# Substitutions at a nanobody interface with a DUF7668 protein

The target is a DUF7668 domain-containing protein from Lachnospiraceae.

Target sequence: MLEELINLCKKVVRCLVEDNFSCLEQDNALSRVSEEDIKRVLKDYGGLISILPDEAFATNAFEVYRYNDNSGYSIDLDLWINNTRSDLTLKLDVKTDDCNKILSYRILDILVM

Starting nanobody, numbered sequentially rather than by an antibody scheme: QVQLQESGGGLVQAGGSLRLSCAASGNNVRPLTMGWYRQAPGKEREFVASITRGGDTEYADSVKGRFTISRDNAKNTVYLQMNSLKPEDTAVYYCAVKTGLGSLYSESEYYWGQGTQVTVSS

Here is the predicted structure of the unmutated complex.
């Protein structure tokens, strides 16, 4: 399960790095937040969002919280800006089935933590 | 409510150096862009330097190579290292800070300090 969540995070960040919001829209990941708001936050923070290195998933940079009803996970992941770990954090909401397979996901927020 | 505390101004001889500091404090303060402007007597306020939270810097042409802007995000503080100072650098220097929650759900606002005097003598 953890590897699948890591791969999901890598996909989401790659879409952001490539300015490919169609990727996220096709997944219905933008149901709570808009492309416009994401672009605004990234621009206001400054720098260039970067592909995640393997160390992005080390302790405290990547936190996974299982929902109490076992319906899925929330994820907090520190983004990388100019190839350096930042305090800009991606929050994801992930829904899973009874077999712990990913059914859907959405971006909850991108914020300075 | 955001408070800006500027320090580091003073009198210095031409060729000397000064370091300005500006610390931002308040409830839920998350500085995004921080920077410096200056105003000499009888002149309009002019841009000096800025730095984004992500590390992008910008300088006015008149200070490039002599001034260096930096920041410490843990302290919500911006610094301006001013080297090779000239009499024409004499001005009141103002801290400017854009801050908010830096989130998808909120906008940020600009705040200004009260200014610190820099005087460069011949």
């Amino acid at each position: 399960m953890l590897e699948e969540l890591i791969n999901l995070c890598k996909k989401v960040v790659r879409c952001l790095v490539e300015d490919n919001f169609s990727c996220l829209e096709q997944d219905n990941a933008l149901s709570r937040v808009s492309e416009e708001d994401i672009k605004r936050v990234l621009k206001d923070y400054g720098g260039l969002i970067s592909i995640l290195p393997d160390e992005a998933f080390a302790t405290n940079a990547f936190e996974v919280y299982r929902y109490n009803d076992n319906s899925g996970y929330s994820i907090d992941l520190d983004l990388w800006i100019n190839n350096t770990r930042s305090d800009l954090t991606l929050k994801l909401d992930v829904k899973t089935d009874d077999c712990n397979k990913i059914l859907s996901y959405r971006i909850l927020d991108i914020l300075v933590m | 409510q955001v408070q800006l505390q500027e320090s580091g101004g003073g009198l210095v001889q031409a060729g000397g150096s000064l370091r300005l500091s500006c610390a931002a404090s308040g409830n839920n303060v998350r500085p995004l862009t921080m920077g410096w402007y200056r105003q000499a007597p009888g002149k309009e306020r002019e841009f000096v330097a800025s730095i984004t939270r992500g590390g992008d810097t910008e300088y006015a042409d008149s200070v490039k190579g002599r001034f260096t802007i930096s920041r410490d995000n843990a302290k919500n503080t911006v610094y301006l290292q001013m080297n090779s100072l000239k009499p024409e650098d004499t001005a009141v220097y103002y801290c400017a800070v854009k801050t908010g929650l830096g989130s998808l759900y909120s906008e940020s606002e600009y705040y200004w300090g009260q200014g610190t005097q820099v005087t460069v003598s011949s």

All structures and binding outcomes here are computed predictions, not measurements.

## The three binding loops

Q: Round 1 makes Y105D in CDR3 of the starting design, the initial reference. Binder Tyr105 lies against target Val33, Leu108 and Asp109, hydrogen-bonding to Arg32 and the Leu108 backbone. Would dropping this variant mean missing a better binder?

A: No, drop it; predicted binding declines sharply. No reliable pose emerges. Aspartate probably cannot replace the ring's packing and may repel target Asp109.

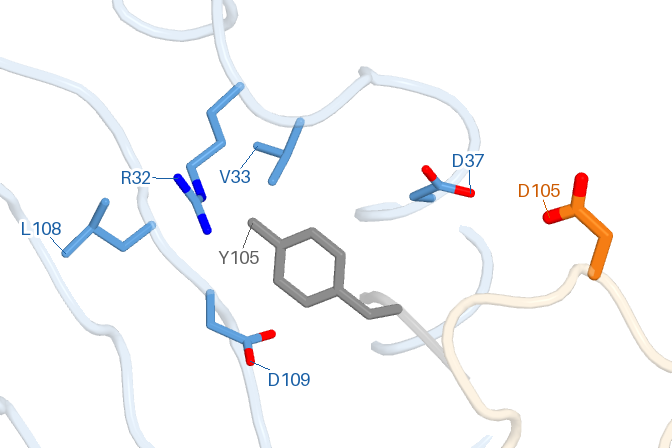
Y105D overlaid on the reference pose near target Arg32, Val33 and Asp109, with the old side chain gray, the new one orange and target residues blue. The close-ups each come from a single predicted structure, whose polar contacts are dashed; the discussion ignores those that don't recur across predictions.

Q: Round 2 pairs R30K in CDR1 with D56Q in CDR2. Binder Arg30 rests on target Val112, and binder Asp56 hydrogen-bonds to the backbone of target Gly47. Would the pair hurt the binder's grip?

A: Yes, it is predicted to weaken binding greatly. The binder cannot be placed with confidence, and neither substitution can be singled out.

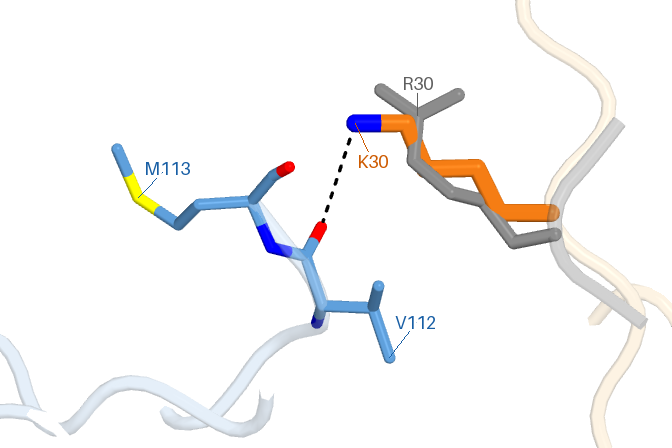
R30K beside target Val112 and Met113.

Q: Round 3 combines D56Y with K98N. Binder Asp56 bonds to target Gly47, while Lys98 in CDR3 forms a salt bridge with Asp44 on a target helix. Can I order this without worrying about losing binding?

A: No, modelled binding drops steeply. Two polar contacts are at stake, but without a dependable pose the cause stays open.

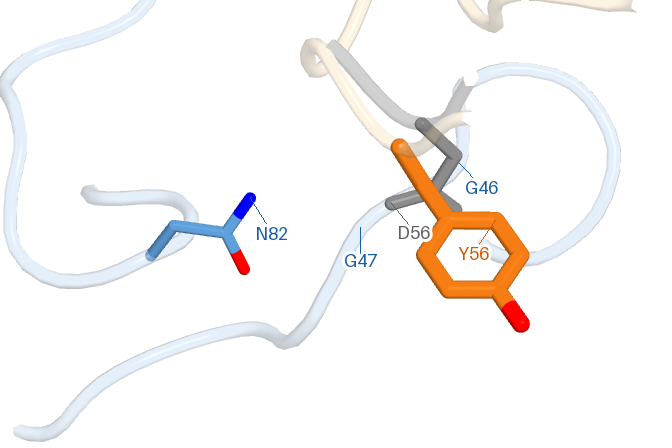
D56Y beside target Gly46, Gly47 and Asn82.

Q: Round 4 makes S103P in CDR3. Binder Ser103 touches target Leu111 and has a backbone hydrogen bond to target Arg40. Is this a gain or a loss?

A: Seemingly a large loss in predicted binding. The pose shifts, proline only grazes target Asp109, and binder Leu104 leaves target Val33 and Asp37. Proline's rigid backbone may distort the loop.

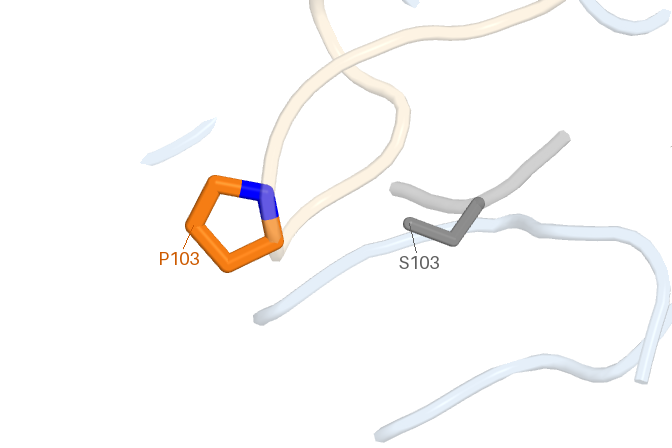
S103P, with the old binder overlaid on the new pose.

Q: Round 5 makes L32Y in CDR1, where binder Leu32 lightly brushes target Asp44 and Val112. Does it enhance binding?

A: No, it reduces predicted binding. Tyrosine presses against both residues and target Tyr45, but binder Gly54, Leu104 and Ser106 each lose a backbone hydrogen bond. The bulkier ring may unseat the other loops.

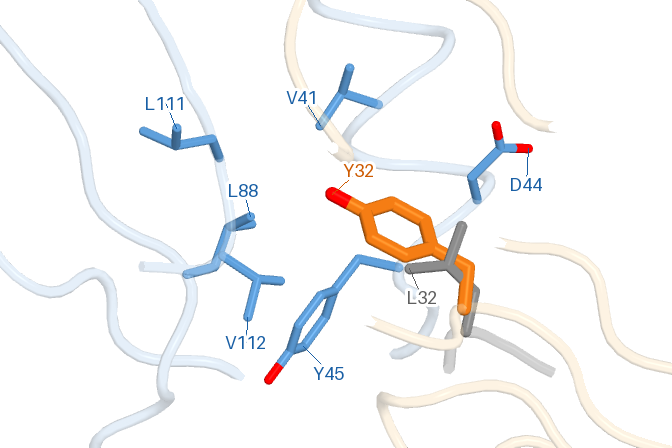
L32Y among target Val41, Asp44, Tyr45 and Val112.

## Around the target's Asp44 to Gly47 stretch

Q: Round 6 makes D56E, lengthening the binder side chain that bonds to the backbone of target Gly47. What outcome would you anticipate?

A: A decline in computed binding. Glutamate keeps the bond and adds packing against target Gly46 and Gly47, so the contacts do not explain the result.

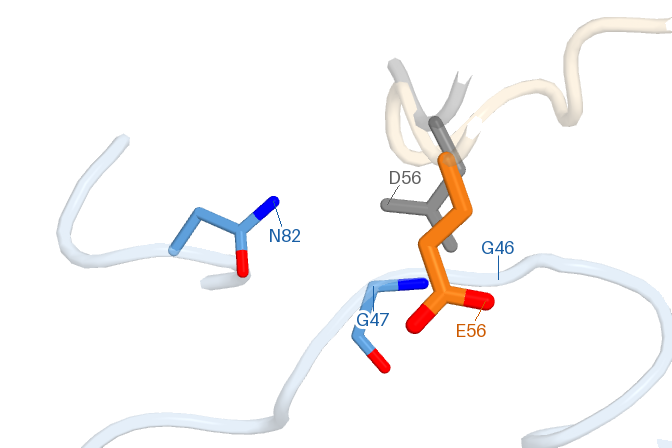
D56E beside target Gly46, Gly47 and Asn82.

Q: Round 7 makes G54A in CDR2. Binder Gly54 forms backbone hydrogen bonds with target Tyr45 and Asn82. Would leaving it off the panel mean missing a better binder?

A: Yes, keep it; it is predicted to bind better and becomes the reference. Alanine retains the Tyr45 bond, loses the Asn82 bond, and nestles against target Tyr45 and Gly46. Binder Leu32 and Thr33 gain contacts around target Asp44, although binder Leu104 loosens. The methyl group plausibly improves the fit against this target loop.

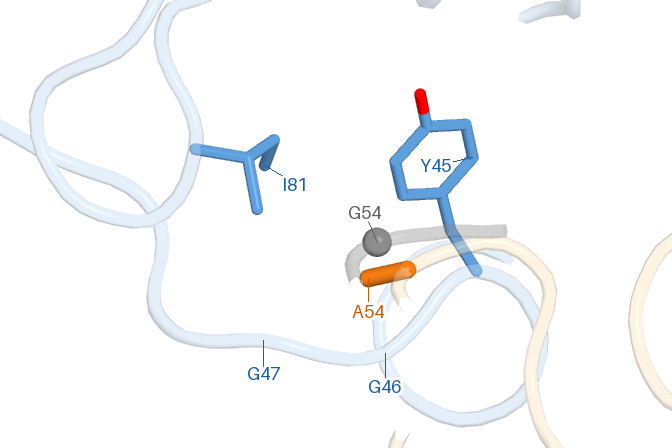
G54A beside target Tyr45, Gly46, Gly47 and Ile81.

Q: Round 8 pairs R53H with K98H. Binder Arg53 lies against target Tyr45 and Val112, bonds backbone to backbone with Tyr45, and forms a salt bridge with Asp87. Binder Lys98 pairs with target Asp44. Would these substitutions hurt the grip?

A: Yes, predicted binding weakens greatly, with no trustworthy pose. Histidine is shorter and mostly neutral, so both salt bridges are probably lost.

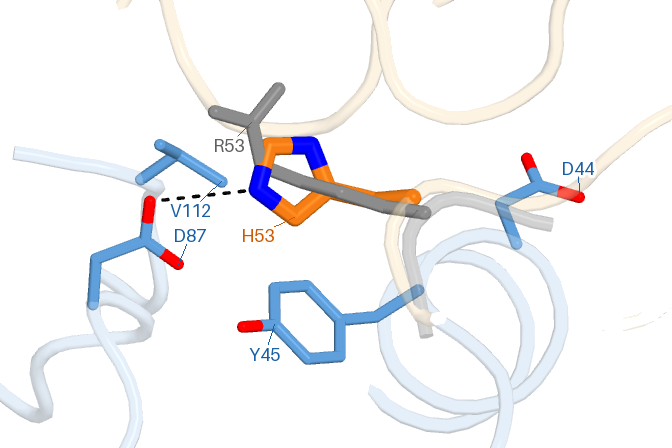
R53H among target Asp44, Tyr45, Asp87 and Val112.

Q: Round 9 makes R53Y alone, replacing the arginine that meets target Tyr45, Val112 and Asp87. Can I order it without risking binding?

A: No, binding is expected to fall sharply. Tyrosine still touches Tyr45 and Val112 and hydrogen-bonds to Asp87, but the salt bridge and backbone bond disappear and the pose moves. Arginine's charge and reach appear to matter.

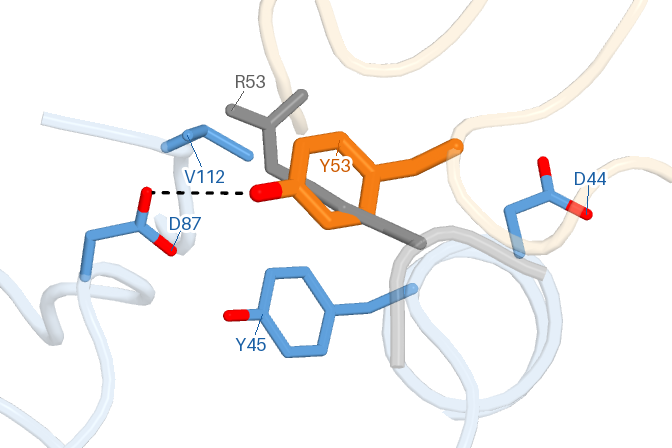
R53Y among target Asp44, Tyr45, Asp87 and Val112.

Q: Round 10 combines R30K and T33S in CDR1. Binder Arg30 rests on target Val112, and binder Thr33 hydrogen-bonds to the backbone of target Asp44. In your view, is this a gain or a loss?

A: A loss, by the prediction. Lysine still reaches Val112, whereas serine scarcely meets Asp44. Threonine's methyl group may help position the residue, though neither substitution is tested alone.

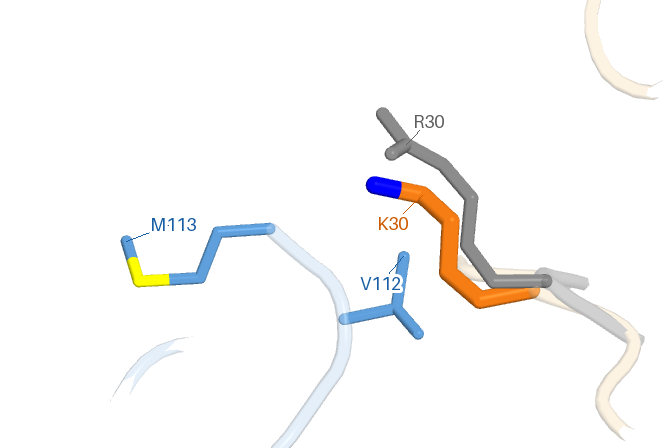
R30K next to target Val112 and Met113.

Q: Round 11 makes K98T. Binder Lys98 lies against target Asp44 and forms a salt bridge with it. Does this enhance binding?

A: No, it greatly reduces modelled binding. Threonine finds no lasting contact, and the binder shifts, breaking its Thr33 bonds to Asp44. This short, branched side chain probably cannot reach the aspartate.

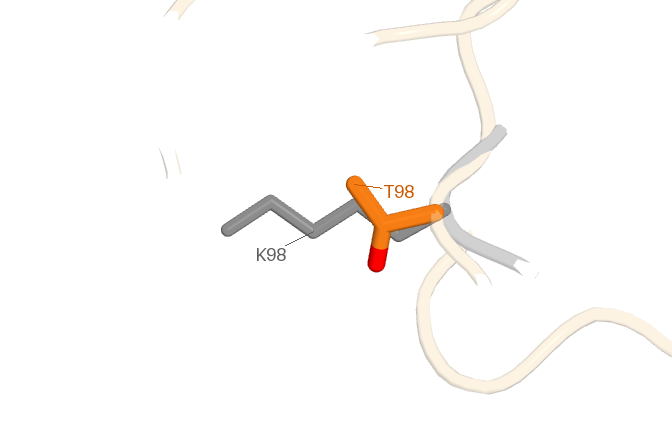
K98T, with the old binder overlaid on the new pose.

Q: Round 12 pairs A54G with D56R. Binder Ala54 sits against target Tyr45 and Gly46, and binder Asp56 bonds to target Gly47. What would you anticipate?

A: A steep predicted decline, with no reliable placement. Glycine removes the methyl favored in round 7, and arginine's side chain cannot accept a hydrogen bond as aspartate's does. Both may contribute.

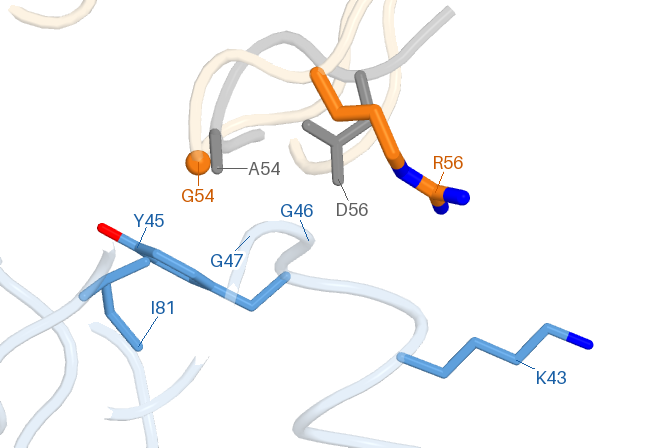
A54G and D56R near target Tyr45, Gly46 and Gly47.

## Contacts along the target's helix and strand

Q: Round 13 combines T52R in CDR2 with L104R in CDR3. Binder Thr52 touches target Gly46, while Leu104 in this reference only skims target Asp109. Would dropping the pair mean missing a better binder?

A: No, drop it; computed binding declines. Binder Arg52 meets target Tyr45 and Gly46, and binder Arg104 contacts target Arg32, Val33 and Asp109. Repulsion between Arg104 and Arg32 may outweigh the added packing, but the two substitutions' effects cannot be separated.

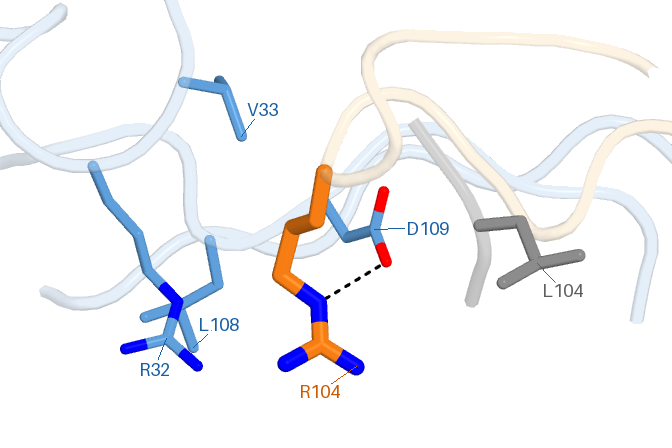
L104R near target Arg32, Val33 and Asp109, with the old binder overlaid on the new pose.

Q: Round 14 pairs T52F with K98N. Binder Thr52 touches target Gly46, and binder Lys98 forms the salt bridge with target Asp44. Would this hurt the grip?

A: No, it is predicted to improve it, and both substitutions join G54A in the reference. Phenylalanine covers Asp44 and Gly46, while asparagine and binder Thr99 hydrogen-bond to Asp44. Binder Arg30 and Gly102 gain bonds to the backbone of target Val112. Packing and neutral hydrogen bonds together seem to replace the salt bridge, though neither substitution earns the credit alone.

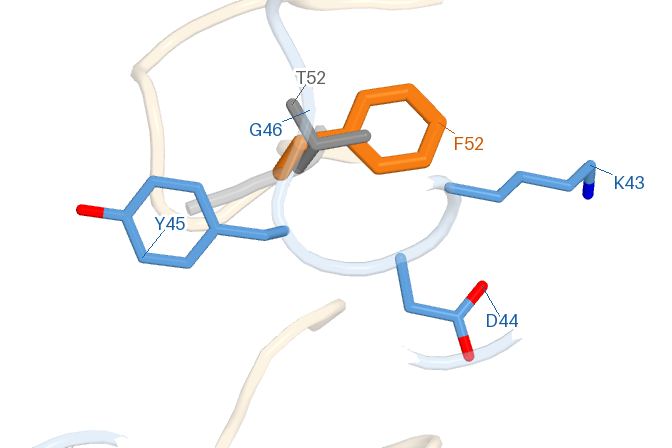
T52F beside target Lys43, Asp44, Tyr45 and Gly46.

Q: Round 15 combines F52T and S106T. Binder Phe52 covers target Asp44 and Gly46, and binder Ser106 has a backbone hydrogen bond to target Arg40. Can I order this without worry?

A: No, predicted binding drops a long way. Thr52 reaches only Gly46, and Thr106 hardly meets Arg40. Losing either the ring's packing or the hydrogen bond could be responsible.

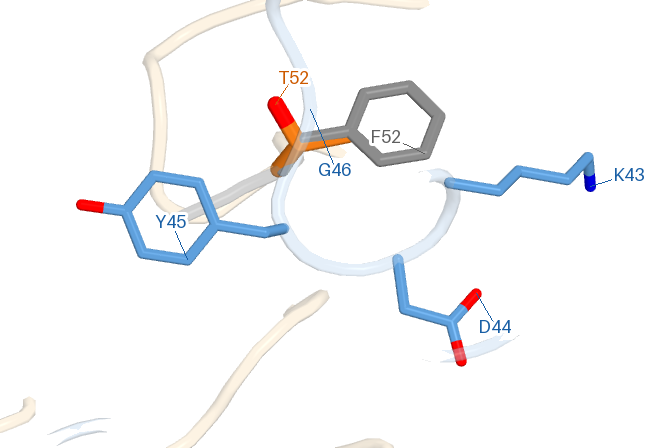
F52T beside target Lys43, Asp44, Tyr45 and Gly46.

Q: Round 16 makes F52Y, adding a hydroxyl to the binder ring that covers target Asp44 and Gly46. Would you call it a gain or a loss?

A: Seemingly a large loss in modelled binding. The pose changes, and tyrosine instead touches and hydrogen-bonds to target Arg32. Binder Thr99 and Gly102 lose their bonds to target Asp44 and Val112, respectively. The original site may not accommodate the hydroxyl.

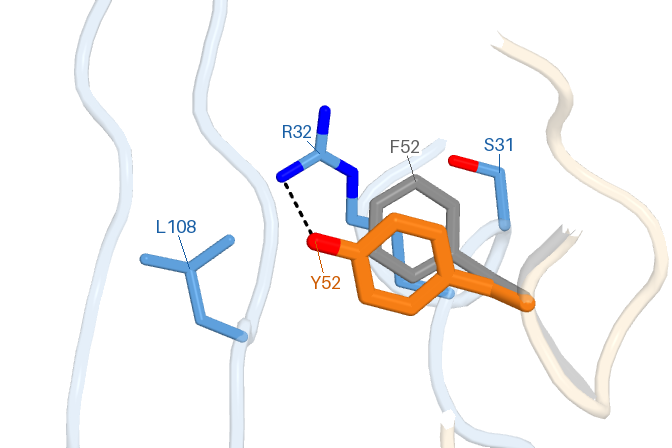
F52Y near target Ser31, Arg32 and Leu108, with the old binder overlaid on the new pose.

Q: Round 17 pairs T33V with N98V. Binder Thr33 and Asn98 both hydrogen-bond to target Asp44, the threonine to its backbone. Does the variant enhance binding?

A: No, predicted binding is much reduced, and no convincing pose forms. Valine's side chain cannot hydrogen-bond, which probably deprives Asp44 of polar partners.

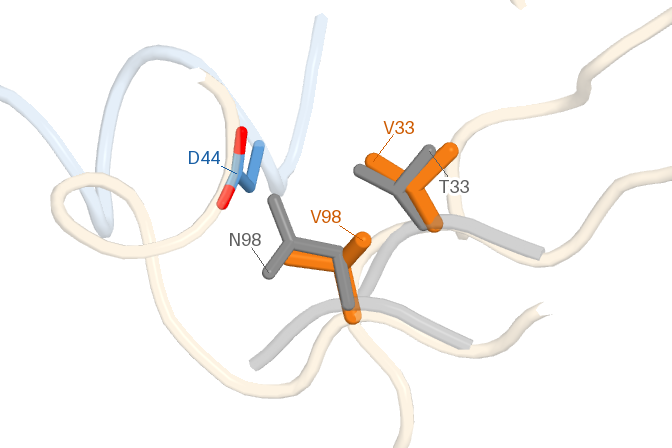
T33V and N98V overlaid on the reference pose beside target Asp44.

Q: Round 18 combines D56R and Y105D. Binder Asp56 bonds to target Gly47, while binder Tyr105 lies against target Val33 and Asp109 and bonds to the Leu108 backbone. What outcome would you expect?

A: A large predicted decline, with the binder's position uncertain. Y105D alone is similarly damaging in round 1, so it may suffice here.

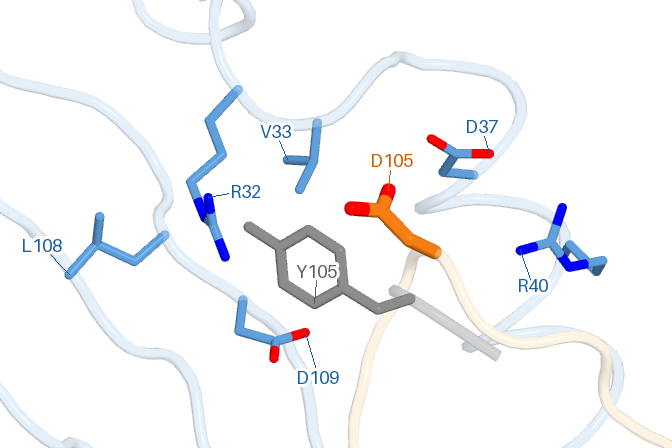
Y105D near target Arg32, Val33, Leu108 and Asp109.

## The whole interface

The best design comes from round 14 and carries T52F, G54A and K98N. It is predicted to bind far better than the start, with a confidently modelled interface.

Final sequence: QVQLQESGGGLVQAGGSLRLSCAASGNNVRPLTMGWYRQAPGKEREFVASIFRAGDTEYADSVKGRFTISRDNAKNTVYLQMNSLKPEDTAVYYCAVNTGLGSLYSESEYYWGQGTQVTVSS

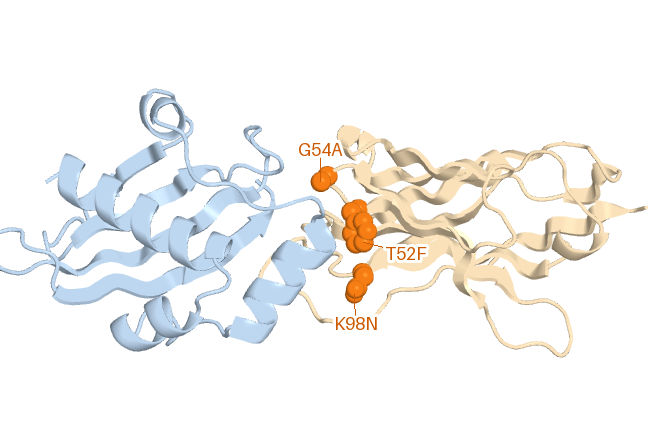
The final complex, with the target pale blue, the binder pale orange and side chains that differ from the start as orange spheres.

The predictions favor a close fit along target Asp44 to Gly47. On the binder, that means phenylalanine at 52 together with asparagine at 98, alanine at 54, threonine at 33 and aspartate at 56. Position 98 appears to need a polar group that reaches Asp44, charged or not. Arginine is favored at 53, where it pairs with target Asp87.

In CDR3, binder Leu104 sits between the target's helix and strand, against Ile38, Val41 and Ile110, while aromatic Tyr105 covers target Val33 and Asp109. Backbone hydrogen bonds from binder Gly102, Leu104 and Ser106 appear to secure this loop.

The predictions disfavor tyrosine at binder positions 32, 52 and 53, glutamate at 56, threonine at 98, proline at 103 and aspartate at 105. Other large residues at 56 and a positive charge at 104 also look unfavorable, although that evidence comes only from paired substitutions.